# Mutations in a minibinder against a YceI-like protein

The target was a lipid/polyisoprenoid-binding YceI-like domain-containing protein from Verrucomicrobiota.

Target sequence: MVAAVALIAQAIAADSYTVDPAHSRVGFSARHFGISNVKGSFKEFAGKVVMDGDALKEATATIQVQSIDTGVAQRDNHLRTADFFDAATYPTITFKTKRVEQKGEEVVMIADFTMRGVTKELRLPVRLSKPIKDPWGNTRVGLEAKTKLNRKDYGIKYNDLLESGIPAVGDEIEIEINAEAIKDAPGKNTQPK

Starting binder sequence: NEEKYRRLRFQFMAAMIDIGLQFNDRAAGKSGRERRAALRQYRRDMRRLRREYRRGLRRLAAQ

Structure prediction before any mutation:
Amino acid sequence: MVAAVALIAQAIAADSYTVDPAHSRVGFSARHFGISNVKGSFKEFAGKVVMDGDALKEATATIQVQSIDTGVAQRDNHLRTADFFDAATYPTITFKTKRVEQKGEEVVMIADFTMRGVTKELRLPVRLSKPIKDPWGNTRVGLEAKTKLNRKDYGIKYNDLLESGIPAVGDEIEIEINAEAIKDAPGKNTQPK
Amino acid sequence: NEEKYRRLRFQFMAAMIDIGLQFNDRAAGKSGRERRAALRQYRRDMRRLRREYRRGLRRLAAQ
């Protein structure tokens, strides 16, 4: 009856995929002195994506704030301080989907995004590839996402102004994610077939 | 044994996600002593995870 149908539907497992850090980048950029962009990335992160066939169902990720890299060691050290990320107090950035929406041809992740101890709902449009077989026999998917956020919404309020009144670091931060994920081996999160 | 290295990496990454989410849950809305306790647990968990991962890598390299 209805209960039996619900149990059968719950037995259908989705496929779990693990982000491949060798083919993934968690990047950002901000305006510097109003005249150029400083680009950086986080070098240590982990992510998991759940797919039902071609359909994205869930994504979770954690980023180690200490791994921030803008190419300048002194800048990276400053970014880890309480002026910015405060890595000693807030060592992780996390992303966990609440749901995934289809808007026309666009896939949008609706997620809890936590940075510097502040959690806000983030709407993240994503371009997702169909799963493919790579030359080593793994099933692989690609994921690309771009969005903007205001750093001050997360308590990152450093405001060192030039004589002209131009801030040293712009408030708007562009986020750019390029990732590949490899389908997990059978057994842990999927039933044997 | 490429499959064994991949499995070890999957375990490491899954645990890192769990530890990060657990920290957020423990630290949510907390300050002072309670937040410092959550940070200590997080640091302990991450040190253990990294140590276990390094040990696993050495074990596989010795095969």
């Amino acid at each position: 009856m209805v209960a039996a149908v619900a149990l059968i539907a719950q037995a259908i497992a989705a496929d779990s995929y693990t982000v491949d850090p060798a083919h993934s980048r968690v990047g950002f950029s901000a305006r510097h002195f109003g005249i150029s962009n400083v680009k950086g990335s986080f070098k240590e992160f982990a992510g998991k994506v759940v797919m039902d066939g071609d359909a994205l169902k869930e994504a979770t990720a954690t980023i180690q704030v200490q791994s921030i890299d803008t190419g300048v060691a002194q800048r990276d050290n400053h970014l880890r301080t309480a002026d910015f990320f405060d890595a000693a107090t807030y060592p992780t950035i996390t992303f966990k989907t609440k749901r995934v929406e289809q808007k026309g041809e666009e896939v949008v992740m609706i997620a809890d995004f936590t940075m510097r101890g502040v959690t806000k709902e983030l709407r993240l449009p994503v371009r997702l590839s169909k799963p493919i077989k790579d030359p080593w026999g793994n099933t692989r998917v690609g994921l690309e996402a771009k969005t903007k956020l205001n750093r001050k919404d997360y308590g990152i309020k450093y405001n060192d102004l030039l004589e002209s009144g131009i801030p040293a670091v712009g408030d708007e931060i562009e986020i750019e994610i390029n990732a590949e994920a490899i389908k997990d081996a059978p057994g842990k999160n999927t039933q044997p077939k | 044994n490429e499959e064994k290295y991949r499995r070890l990496r999957f375990q490491f990454m899954a645990a890192m996600i769990d530890i990060g989410l657990q920290f957020n849950d423990r630290a949510a809305g907390k300050s002072g002593r309670e937040r410092r306790a959550a940070l200590r647990q997080y640091r302990r968990d991450m040190r253990r995870l990294r140590r276990e991962y390094r040990r696993g890598l050495r074990r596989l390299a010795a095969q």

Nothing was measured in the laboratory: all structures were computed, and each effect was judged from a model's score for the predicted interface.

## Helix 1 and the target's strands

Variant 1 carried I17->V in the binder's helix 1, where isoleucine lay against target strand residues A46, G47, T60 and T62. The mutation was predicted to be deleterious, and the starting design remained the running best. Valine touched target A46, G47, K48 and T60, and its backbone hydrogen-bonded to T62. Binder M13 lost target T18 and binder M16 lost target T62, but contacts were also gained, leaving the cause unclear.

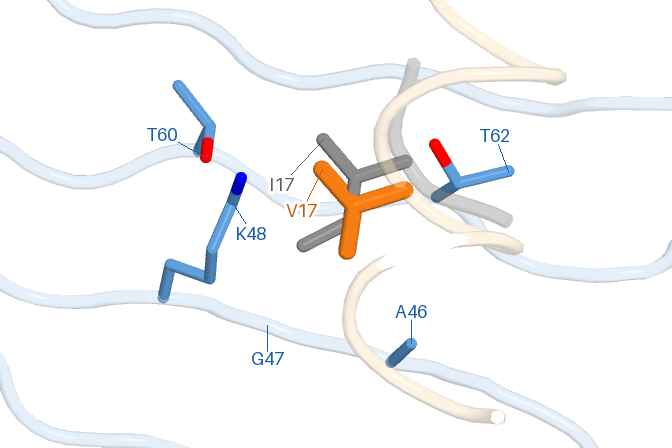
I17->V beside target A46, G47, K48, T60 and T62, with the old side chain gray, the new one orange and target residues blue. Throughout, dashed lines are the polar contacts of just the one model drawn; the text goes by what most predictions agree on, which may be fewer bonds.

Variant 2 combined F10->Q + I17->V, also replacing a helix 1 phenylalanine that rested on target T18 and D184. The score did not distinguish it from the running best, which was retained. Valine sat as before, while glutamine kept the phenylalanine's partners and hydrogen-bonded to target D184. Comparison with variant 1 suggested that glutamine offset the cost of valine.

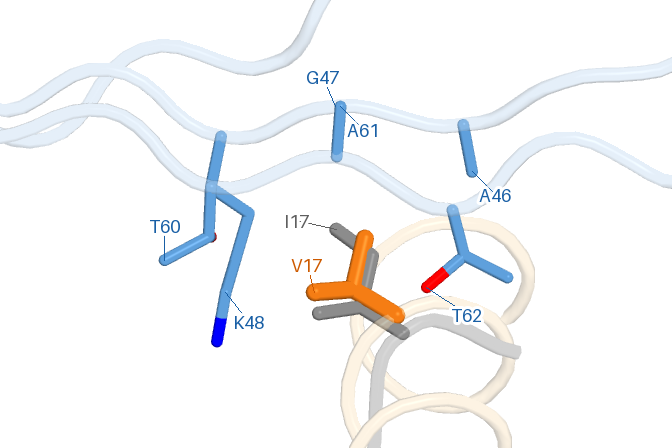
I17->V among target A46, G47, K48, T60, A61 and T62.

Variant 3 introduced I17->D + F23->N, removing the isoleucine from the strands and a helix 1 phenylalanine from target loop residue P91. By the model, it was far less likely to bind, and it was discarded. No reliable complex was predicted. Burying a charged aspartate may have been costly, as may losing the ring against proline, but the effects could not be separated.

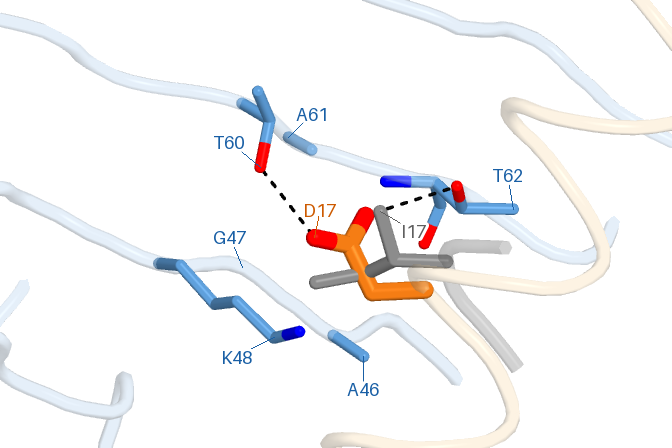
I17->D with target A46, G47, K48, T60, A61 and T62.

Variant 4 applied F10->Q alone, at the position facing target T18 and D184. It was superior by the score and became the running best. Glutamine preserved that packing and hydrogen-bonded to target D184, while binder R6 gained a hydrogen bond to target N138. An amide, which can donate to a carboxylate, probably suited this polar edge better than a phenyl ring.

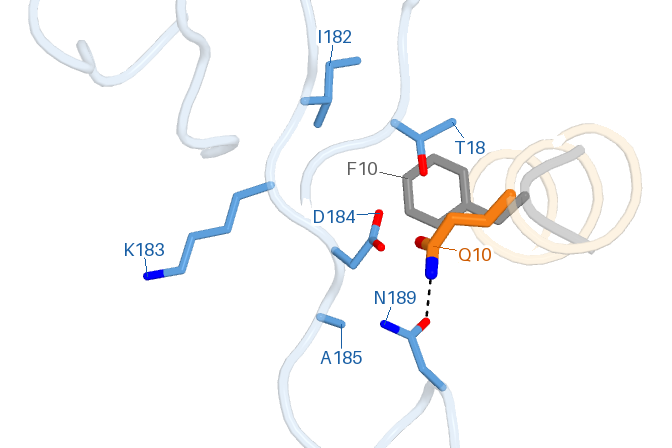
F10->Q near target T18, K183, D184 and A185.

## The start and middle of helix 1

In variant 5, K4->A removed a lysine with no stable contact to the target. The change was predicted to be neutral and was not kept. Alanine likewise stayed out of the interface, which probably explained the indifference, although binder Q10 gained a hydrogen bond to the backbone of target A185.

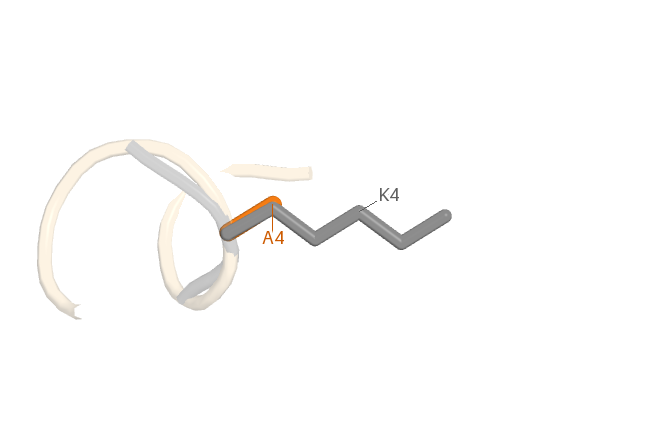
K4->A, with no target residue near enough to be drawn.

Variant 6 paired M13->L + N24->T. Methionine had contacted target T18, P21 and A46, while asparagine had hydrogen-bonded to target T94 and touched T114. The model judged this variant more likely to bind, making it the running best. Both replacements kept their predecessors' partners. Binder L21 gained target T60 and binder F23 gained target T92, whereas binder R6 and I17 lost target N138 and T60, respectively. Less flexible side chains may have made the same contacts more cheaply, but neither mutation could be credited individually.

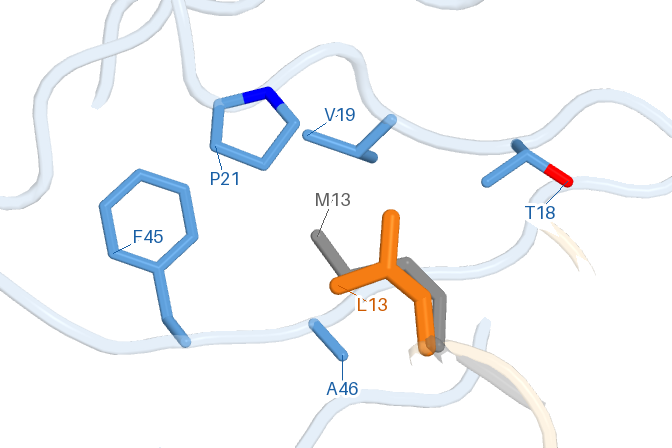
M13->L against target T18, V19, P21, F45 and A46.

Variant 7, R7->E, reversed the charge of a residue that had no persistent target partner. The score was essentially unchanged, and arginine was retained. Glutamate found no partner either, suggesting that charge mattered little here.

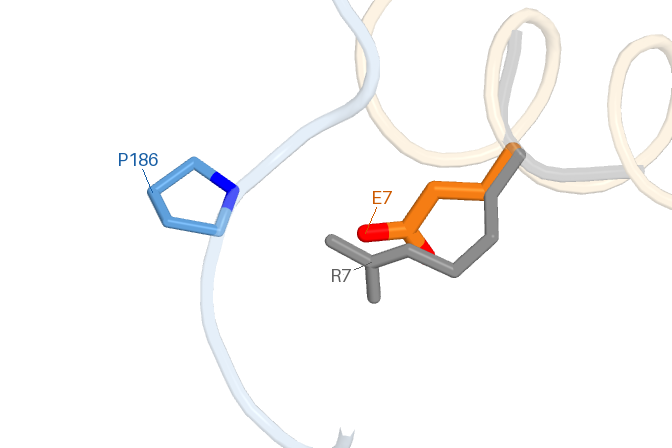
R7->E near target P186.

## The loop around P91 and the neighboring strands

Variant 8 comprised T24->S + L39->Y + R43->Y. Threonine had engaged target T94 and T114; in helix 2, leucine had touched target P91 and arginine had hydrogen-bonded to the backbone of target A88. The combination was predicted to be strongly deleterious and was dropped. The model could not place the binder with confidence. The bulky tyrosines may have crowded the loop, though a contribution from serine could not be excluded.

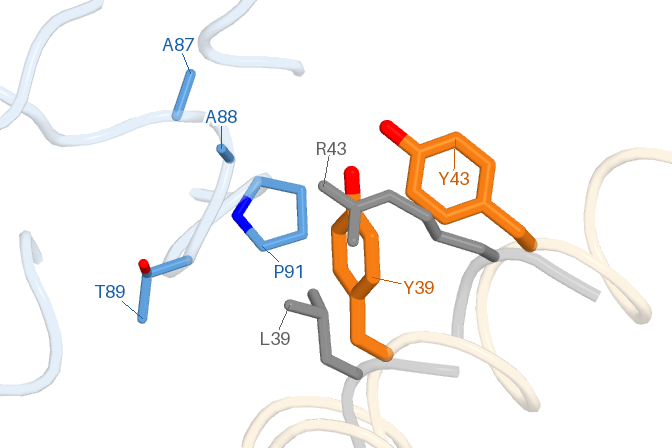
L39->Y + R43->Y beside target A87, A88, T89 and P91.

Variant 9 altered helix 1 with L13->H + I17->M + L21->Y. The old residues had covered, respectively, target T18, P21 and A46; A46, G47 and K48; and T60, T94 and K96. It was far inferior by the score and was set aside. No dependable binding arrangement emerged. Longer or aromatic side chains may have kept the helix from lying close to the strands, although no single mutation could be blamed.

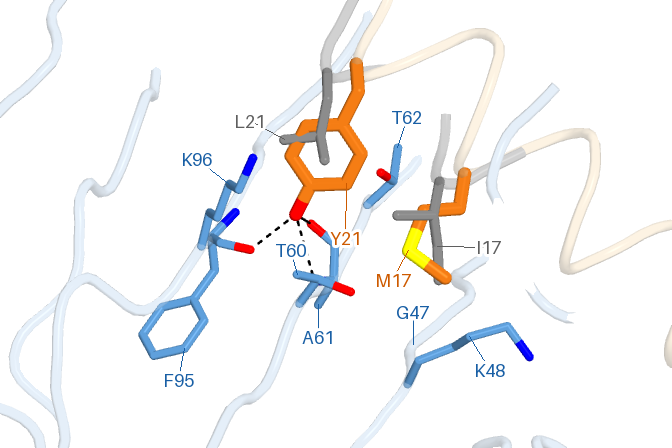
I17->M + L21->Y over target G47, K48, T60, T62 and K96.

Variant 10 contained I17->N + L21->T + M46->N. Isoleucine had lain on target A46, G47 and K48, leucine on T60, T94 and K96, and the helix 2 methionine had only grazed target Q64. By the model, it was about as likely to bind as the running best, which stood. Binder N17 touched target A46, G47 and A61 and hydrogen-bonded to T60 and T62, including the latter's backbone. Binder T21 and N46 made only marginal contact. The new hydrogen bonds may have balanced the lost packing.

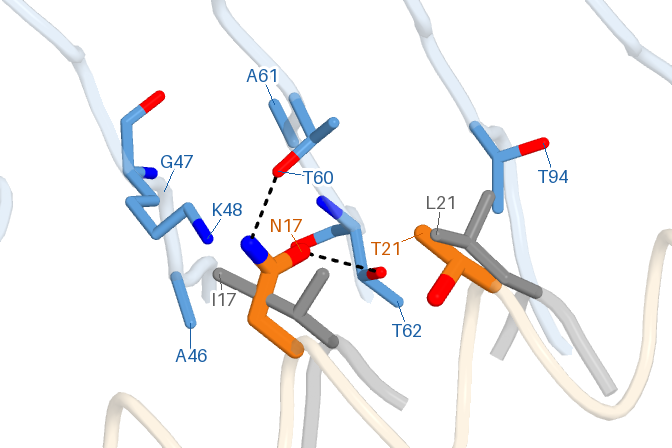
I17->N + L21->T facing target A46, G47, T60, T62 and T94.

Variant 11, M16->P, replaced a helix 1 methionine that stretched across target E44, A46, T62 and Q64. The model rated it much less likely to bind, and it was not adopted. Proline reached only target A46, and binder Q10, L13 and F23 also lost contacts. Lacking a backbone amide hydrogen, proline probably distorted the helix in the middle of its binding face.

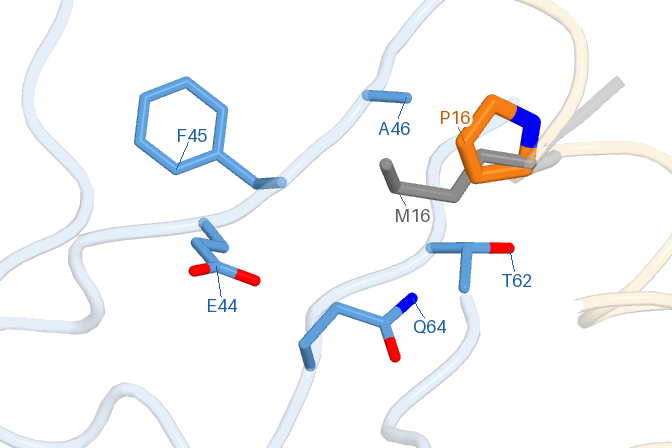
M16->P with target E44, F45, A46, T62 and Q64.

Variant 12 brought together M16->F + I17->V + L39->V. Methionine had spanned target E44, A46, T62 and Q64, isoleucine had covered A46, G47 and K48, and leucine had met P91. The set was predicted to be beneficial and became the running best. Binder F16 added target F45 to the methionine's partners, V17 added target T60, A61 and a bond from its own backbone to T62, and V39 stayed on target P91. Binder D18 formed a salt bridge with target K48, and binder R6 regained target N138. Since I17->V alone had been unfavorable in the starting design, the gain probably depended on the surrounding mutations.

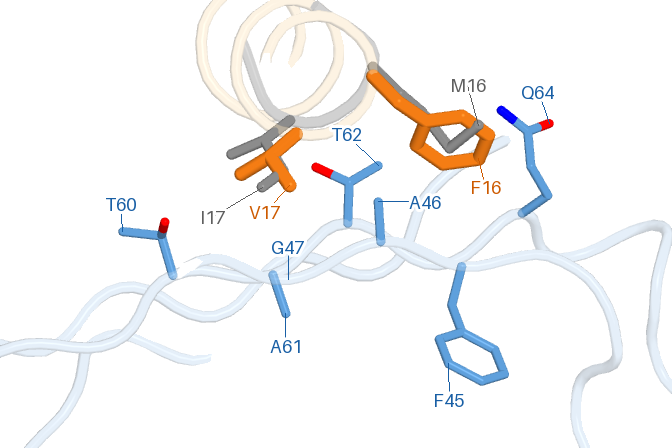
I17->V + M16->F across target F45, A46, G47, T60, T62 and Q64.

Variant 13 made the single change V17->N, where valine rested on target A46, G47, K48, T60 and A61 with its backbone bonded to T62. Its predicted effect was neutral, so valine stayed. Asparagine kept target A46, A61 and the backbone bond, and added side-chain hydrogen bonds to T60 and T62. The salt bridge from binder D18 to target K48 disappeared. A small amide apparently could trade packing for bonds to the threonines.

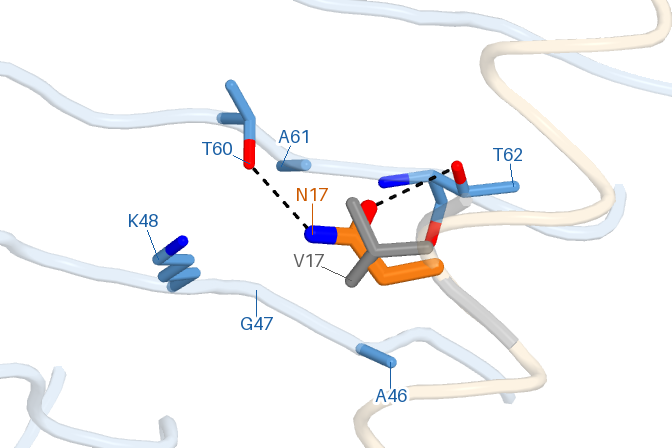
V17->N among target A46, G47, K48, T60, A61 and T62.

## Contacts along both helices

In variant 14, R35->L replaced a helix 2 arginine that lay against target T89 and Y90 and hydrogen-bonded to the T89 backbone. It was comparable by the score and was not carried forward. Leucine kept the packing without the bond, while binder V39 moved from target P91 to T89 and binder F23 gained target Y90. The arginine's hydrogen bond therefore seemed dispensable.

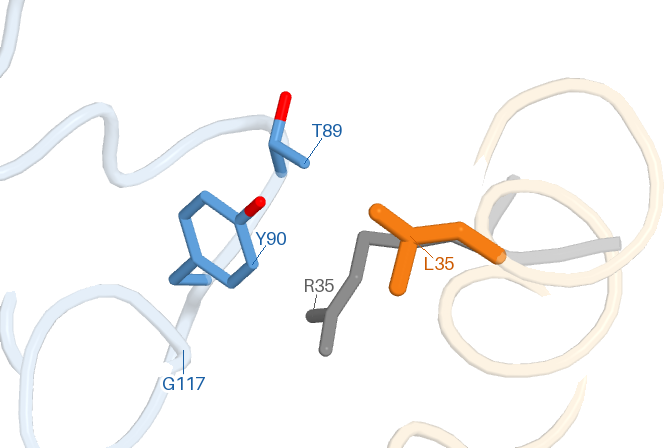
R35->L beside target T89, Y90 and G117.

Variant 15 joined V17->W + M46->L. Valine had sat on target A46, G47, K48, T60 and A61, its backbone bonded to T62, while methionine had only brushed target Q64. This variant was markedly inferior by the score and was discarded. Tryptophan touched the same patch but lost the backbone bond, and the binder shifted, breaking contacts from its R6 and Q10 to target N138, D184 and A185. Because leucine remained peripheral, the bulky indole was the likelier cause.

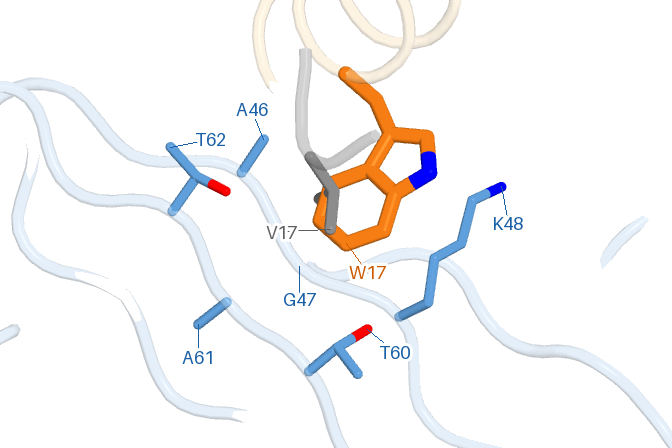
V17->W over target A46, G47, K48, T60, A61 and T62.

Variant 16 carried L21->T + R35->S + R50->N. Leucine had contacted target T60 and T94, R35 had engaged target T89 and Y90, and R50 in helix 2 had formed a salt bridge with target E44. A strongly deleterious effect was predicted, and the running best was kept. The complex could not be modelled confidently. Shortening all these side chains may have loosened separate anchors at once; L21->T had been tolerated in variant 10, albeit in different company.

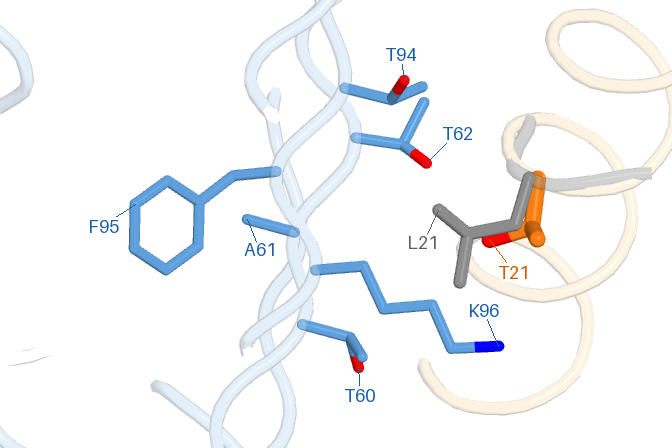
L21->T, laid onto the earlier design's pose, near target T60, T62, T94 and K96.

Variant 17, F16->I, removed the ring spanning target E44, F45, A46, T62 and Q64. The model found it no more or less likely to bind, and phenylalanine was retained. Isoleucine touched only target A46, while binder Q10 gained target T18 and I182, and binder A14 reached target K48. Proline had shown similarly narrow contact, so its penalty more plausibly arose from the backbone than from lost packing.

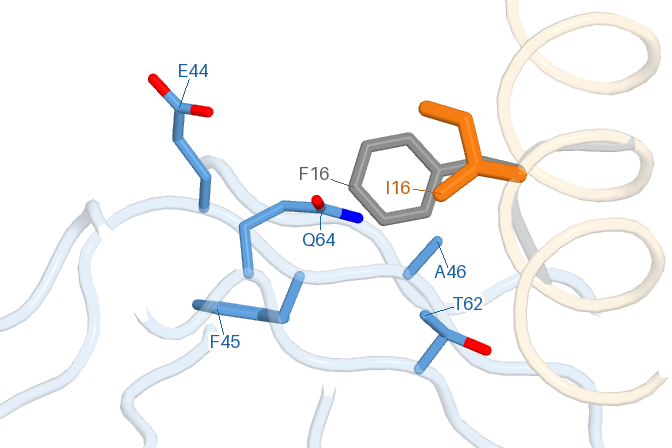
F16->I with target E44, F45, A46, T62 and Q64.

Variant 18 combined A14->S + R35->L + R50->K. The helix 1 alanine had lightly touched target K48, R35 had engaged target T89 and Y90, and R50 had paired with target E44. The combination was predicted to be neutral and was not retained. Serine hydrogen-bonded to target K48, leucine behaved as in variant 14, and lysine preserved the salt bridge. Each replacement apparently supplied adequate chemistry for its site.

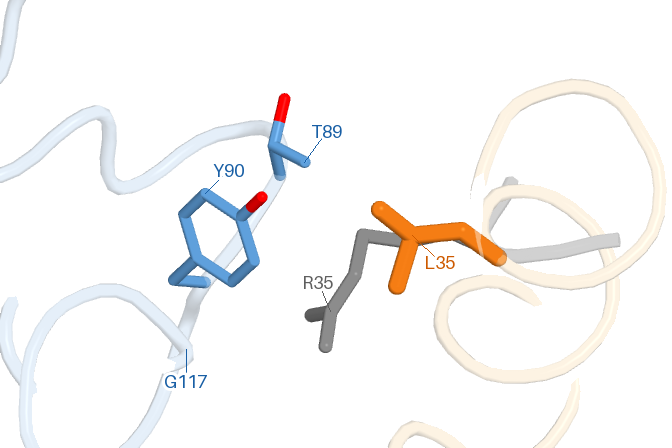
R35->L next to target T89, Y90 and G117.

## What the target favors

The best design overall was variant 12, carrying F10->Q + M13->L + M16->F + I17->V + N24->T + L39->V. It was far superior to the start by the score, and its interface was predicted with confidence.

Final binder sequence: NEEKYRRLRQQFLAAFVDIGLQFTDRAAGKSGRERRAAVRQYRRDMRRLRREYRRGLRRLAAQ

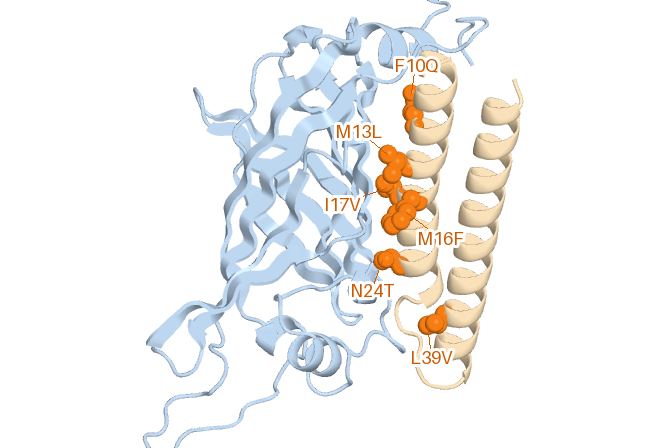
The final complex, with the target pale blue, the binder pale orange and side chains differing from the start as orange spheres.

The predictions favored an intact helix lying close against the target's strands. Binder position 17, over target A46, G47, T60 and T62, suited a compact side chain: isoleucine or valine depending on context, or asparagine bonding to the threonines. Position 16 accepted methionine, phenylalanine or isoleucine, and leucines at 13 and 21 provided flanking packing. Polar residues fitted the margins, with glutamine at binder position 10 near target D184, threonine at 24 bonding to target T94, and binder R6 and D18 meeting target N138 and K48.

At the target's loop, the favored design placed binder F23, V39 and Y42 around P91, with Y42 also bonding to target Q64. Binder position 35 accepted arginine or leucine, and position 50 arginine or lysine opposite target E44. The model disfavored proline at binder position 16 and, within combined mutations, aspartate or tryptophan at 17, larger side chains along the helix 1 face, tyrosines at 39 and 43, and the simultaneous shortening of residues 21, 35 and 50.